# A helical minibinder against the methyltransferase RsmD

The starting design is a 94-residue minibinder that lays its second helix across its target, the 16S rRNA (guanine(966)-N(2))-methyltransferase RsmD from Lentisphaerota. All structures and changes in binding described here are predictions, not measurements.

Target sequence: MQIISGIASGIQLSVPKGLSVRPTVGRSRKSLFDSIGSLSGCSVADFFAGSGALGLEAASRGAENVYFLESDQRNCRIISENIAKVAKSGVTSEMKVICSDVLYGYGRLPPADMIFADPPYDITVDMLSRLLSDAKFAEWAGSAVLIWELPDDSRAGEINNLLLENKGWKILKKRRFGDADFLFLKYVGL

Starting design: SELKEKLESATNEILKAGQKELYKILKKLLDSDDDGDEDNDRLFFAFSVAQSKLFKKLKSKLKEIVKNSDDDDDAKKLYEEMIKDVQKKLNIVN

At one end of helix 2, binder D41 pairs with target K173 and R175, while binder F44 and F45 cover largely nonpolar surface. Farther along, binder S52 and K56 meet target D113. Helix 3 reaches the target's C-terminal residues through Q87 and N91. Each variant is compared with the parent, the best design so far.

## The interface rim and the F45 patch

K53N+L90Y is probably a much worse binder. In the parent, binder K53 only grazes target G41 and D113, and binder L90 has no lasting contact. The variant cannot be placed reliably, and such sparse contacts do not explain why.

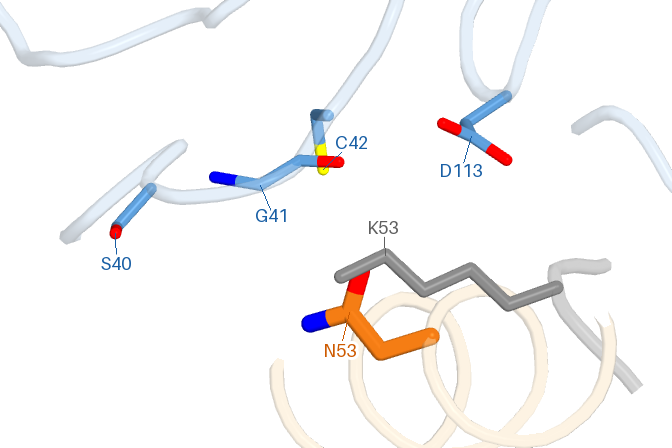
K53N near target S40, G41, C42 and D113, with the old side chain gray, the new one orange and target residues blue. Each close-up shows one of several predicted models, with close polar atoms joined by dashes; the text follows the consensus of the predictions, so the two can differ.

Against the parent, F45L+V49K is predicted to bind far more poorly, and its position on the target is uncertain. Binder F45 normally rests against target S35, I36, M114 and F184, and binder V49 against target C42 and D113. Burying a lysine's charge could be costly, but the two substitutions cannot be separated.

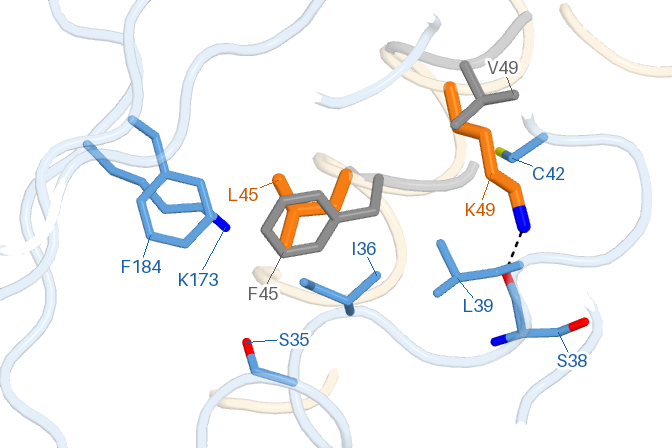
F45L+V49K beside target S35, I36, C42 and F184.

Predicted affinity for F45Y+L90Y is severely compromised. Binder Y45 keeps the phenylalanine's partners, and Y90, like the leucine, stays clear of the target, so the contacts leave the loss unexplained.

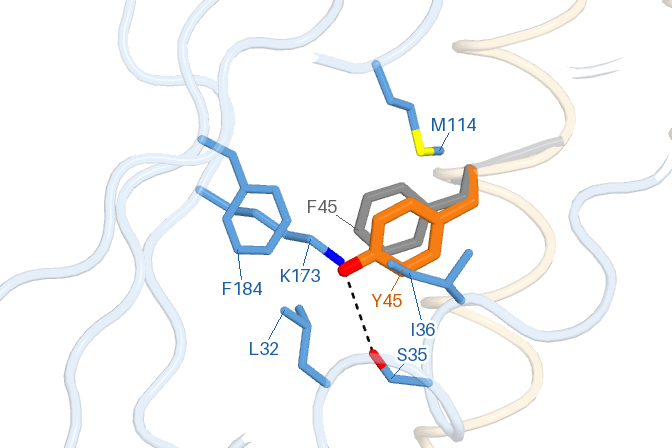
F45Y, from the double substitution, among target S35, I36, M114 and F184.

F45Y alone probably weakens binding too, though less, suggesting that L90Y adds a penalty to the pair. The ring keeps its neighbors, but binder D41 loses its hydrogen bond to target S35. The added hydroxyl may be too bulky or polar for this greasy patch.

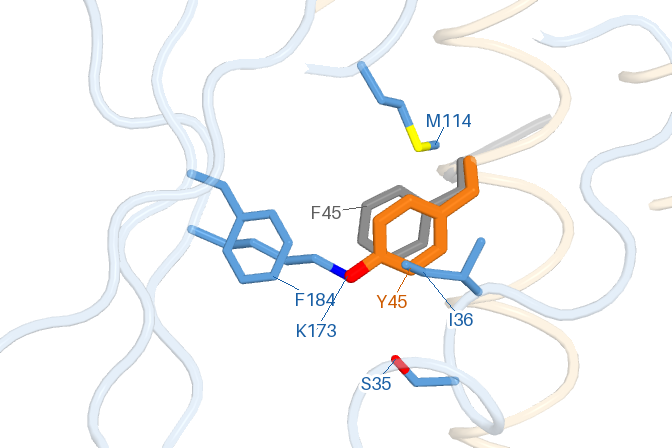
F45Y alone, with target S35, I36, M114 and F184.

## Along helix 2

K53L+F55M is predicted to leave a much poorer binder, with no dependable placement. It replaces the peripheral binder K53 and removes the F55 ring that covers target G142 and S143. Flexible methionine may cover that surface less well, though either substitution could be responsible.

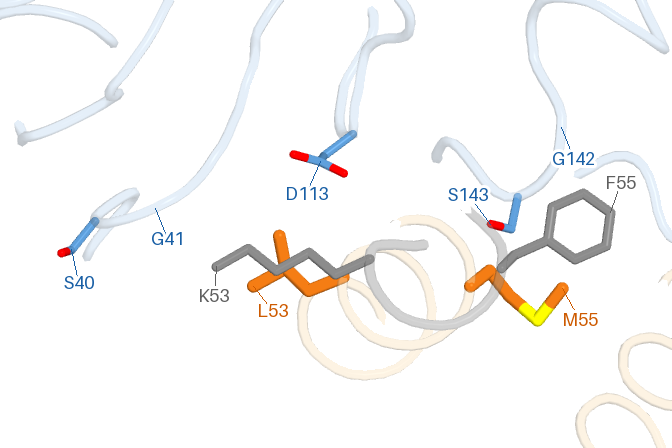
K53L+F55M near target G41, D113, G142 and S143.

With F44L+S52W, computed affinity falls sharply and the binding mode becomes unclear. In the parent, binder F44 lies against target L172 and K173, while binder S52 hydrogen-bonds to target D113 and nestles beside target S143. Shrinking the first and greatly enlarging the second could each spoil the fit.

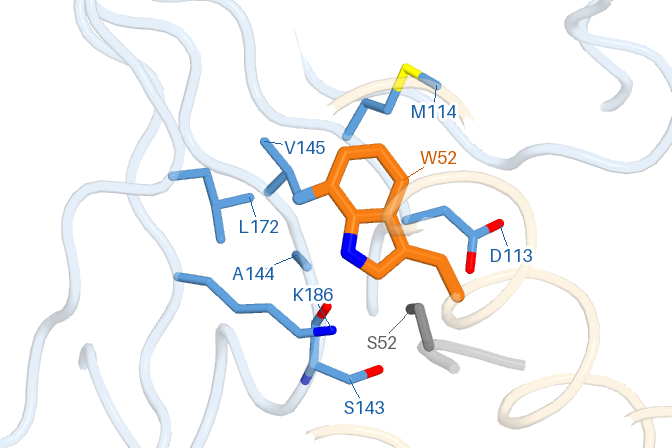
S52W amid target D113, M114, S143 and V145.

S52H, a single substitution, is probably far worse as well. No trustworthy arrangement emerges to replace the serine's contacts. Histidine can form hydrogen bonds, so the likely trouble is fitting its ring between target D113 and S143.

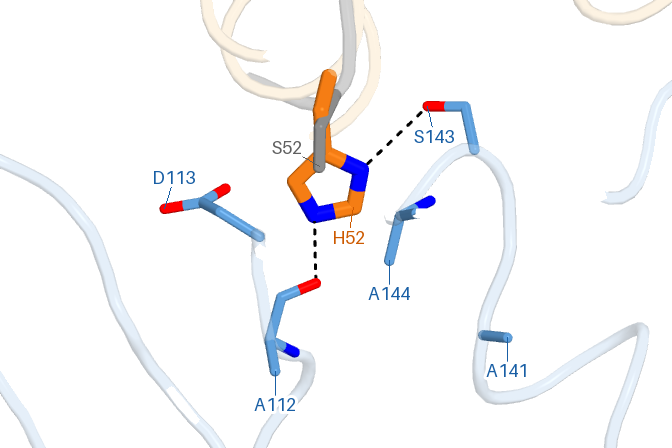
S52H beside target A112, D113 and S143.

S52K is also expected to bind far more weakly, again without settling on the target. Lysine could in principle pair with target D113, but space seems to matter more here than complementary charge.

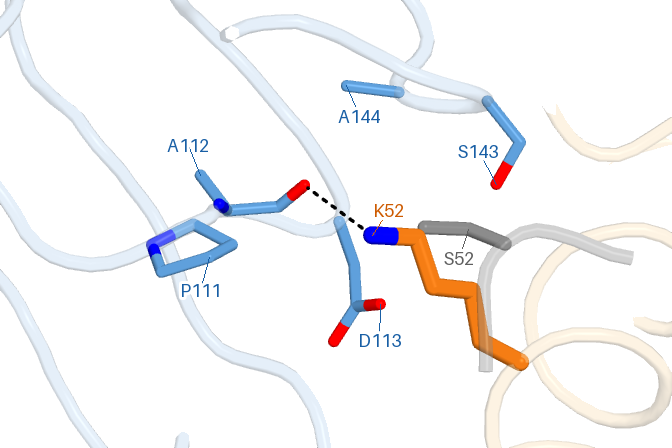
S52K near target P111, D113 and S143.

## The charged contacts at D41 and around D113

Predicted affinity drops steeply with D41Q. Binder D41 forms salt bridges with target K173 and R175 and a hydrogen bond with target S35. Glutamine still touches all three and hydrogen-bonds to the basic pair, but neutral bonds apparently cannot replace the attraction of a negative charge.

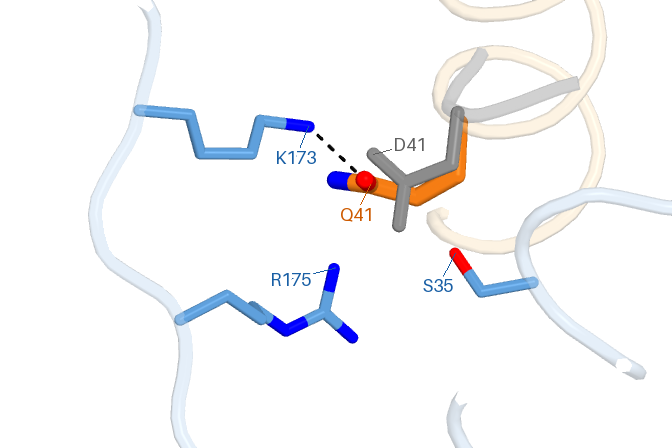
D41Q facing target S35, K173 and R175.

S52I probably makes a much worse binder. Isoleucine touches target D113 but cannot hydrogen-bond to it, and the binder shifts. Binder F45 trades target M114 for F177, binder V49 leaves target D113, and binder D41 loses its bond to target S35. A new bond from binder K53 to the target S40 backbone does not compensate. The branched side chain seems to push the helix out of place.

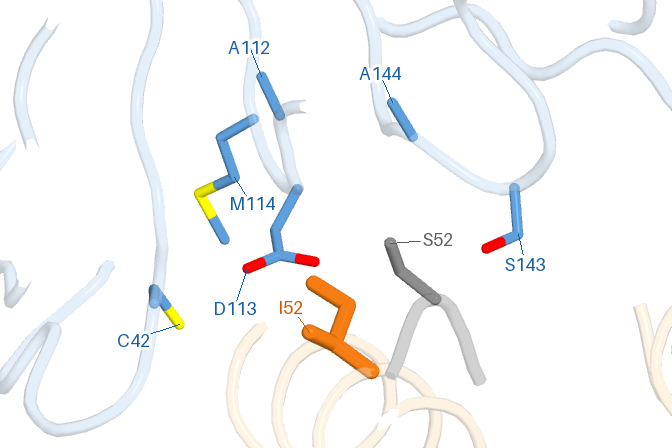
S52I beside target D113, M114 and S143.

Compared with the parent, R42S+S52W is predicted to bind far more poorly, and its placement is unresolved. Binder R42 ordinarily hydrogen-bonds to the backbones of target D34 and S35 and lies against target G37. Since every larger residue tried at binder position 52 fares badly, tryptophan may suffice to explain the loss, leaving the effect of R42S unknown.

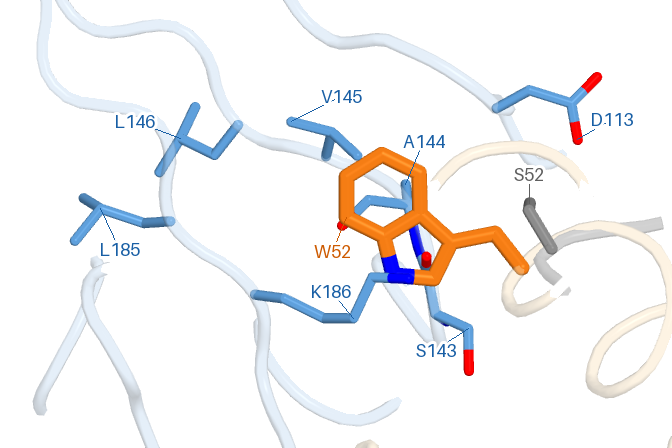
S52W, with the variant laid onto the parent's pose, near target D113, S143, V145 and K186.

## The surface around target S143 and K186

Q51K lowers predicted affinity. Binder Q51 accepts a hydrogen bond from target K186, whereas lysine cannot, and merely brushes that residue and target S143. Like charges probably repel here. Binder Q87 also loses its packing against target Y187.

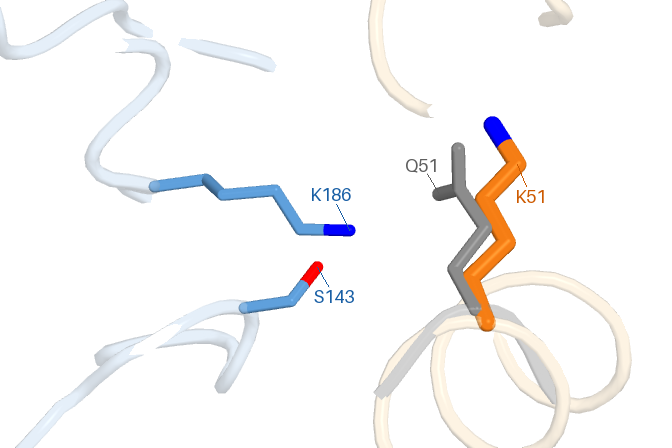
Q51K next to target S143 and K186.

F55Q is likely a worse binder. Glutamine still covers target G142 and S143 and adds hydrogen bonds to S143, including its backbone, while binder Q87 again loses packing against target Y187. Exposed hydrogen bonds compete with water, so they may be worth less than the ring's broad nonpolar face.

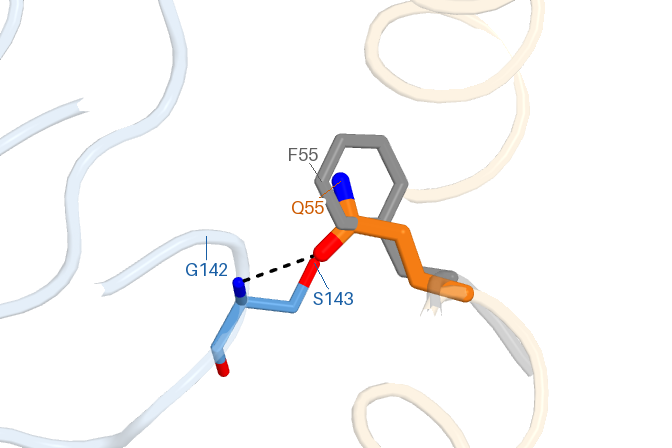
F55Q over target G142 and S143.

S48Q is predicted to give a better binder, and it becomes the parent. Binder S48 scarcely reaches target S143, V145 and K186. The longer glutamine leans against V145 and hydrogen-bonds to K186, plausibly filling a gap. Binder N94 also meets target L172. The gain comes although binder D41 loses its bond to target S35 and binder V49 leaves target D113, so neither contact seems essential.

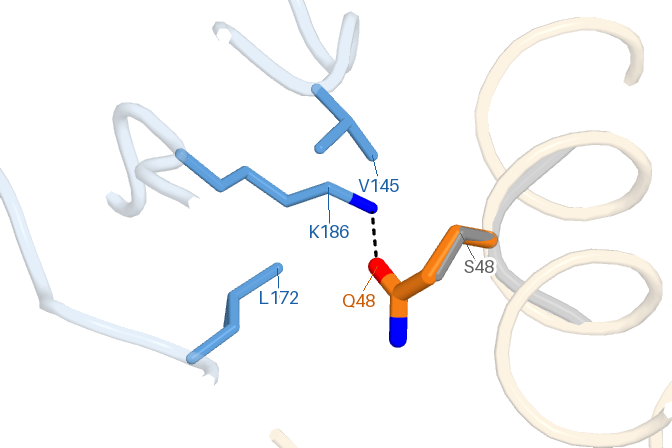
S48Q with target V145, L172 and K186.

## The target's last strand and the neighboring nonpolar patch

Added to S48Q, F44W+Q87R improves predicted affinity, and both substitutions carry forward. Binder W44 keeps target L172 and K173, and its larger ring also reaches target F184. Binder R87 retains the glutamine's packing against target Y187 and its bond to the target G142 backbone, and adds a bond to the Y187 backbone that this parent lacks.

Elsewhere, binder K59 gains a salt bridge with target E139, while binder S52 and N94 slip away from target S143 and L172, respectively. Greater nonpolar burial and arginine's extra hydrogen-bond donors could both help, but neither substitution is tested alone.

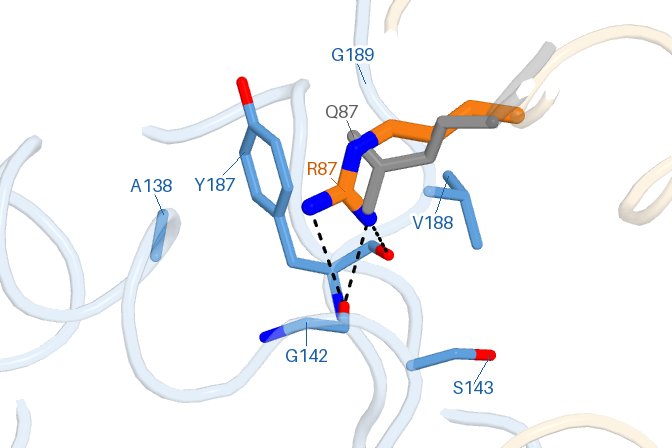
Q87R near target G142, S143, Y187 and V188.

F45V is probably a neutral change, and the parent keeps F45. Valine retains only target I36, giving up S35, M114 and F184, while binder N94 regains target L172. The contacts do not readily explain this tolerance, though binder W44 now also covers target F184 and may make the second ring less necessary.

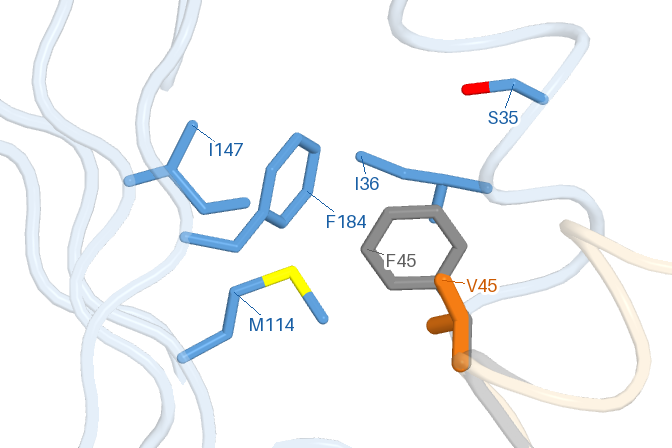
F45V with target S35, I36, M114 and F184.

## What this target wants from a binder

The best design carries F44W+S48Q+Q87R. It has a confidently modelled interface and is predicted to bind better than the starting design.

Final design: SELKEKLESATNEILKAGQKELYKILKKLLDSDDDGDEDNDRLWFAFQVAQSKLFKKLKSKLKEIVKNSDDDDDAKKLYEEMIKDVRKKLNIVN

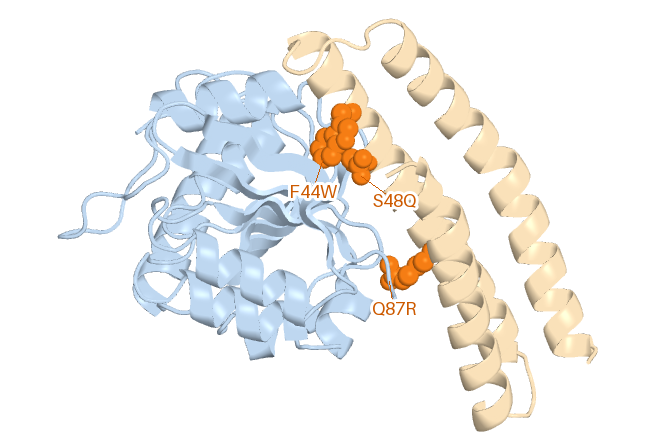
The whole final complex, with the target pale blue, the binder pale orange and the side chains that differ from the start as orange spheres.

The predictions favor a negative charge at binder position 41, facing target K173 and R175, and a small serine at 52, beside target D113. They favor glutamines at binder 48 and 51, both bonding to target K186, and phenylalanine at 55, over target G142 and S143. Binder position 45 suits a nonpolar residue, either phenylalanine or, in the improved design, valine. Tryptophan at binder 44 and arginine at 87 are favored as a pair.

The changes they disfavor are enlarging binder position 52, neutralizing 41, putting a positive charge at 51, and introducing tyrosine at 45 or glutamine at 55. Substitutions at binder 42, 49, 53 and 90 appear only in pairs that fare badly, so they call for caution, although none is tested alone.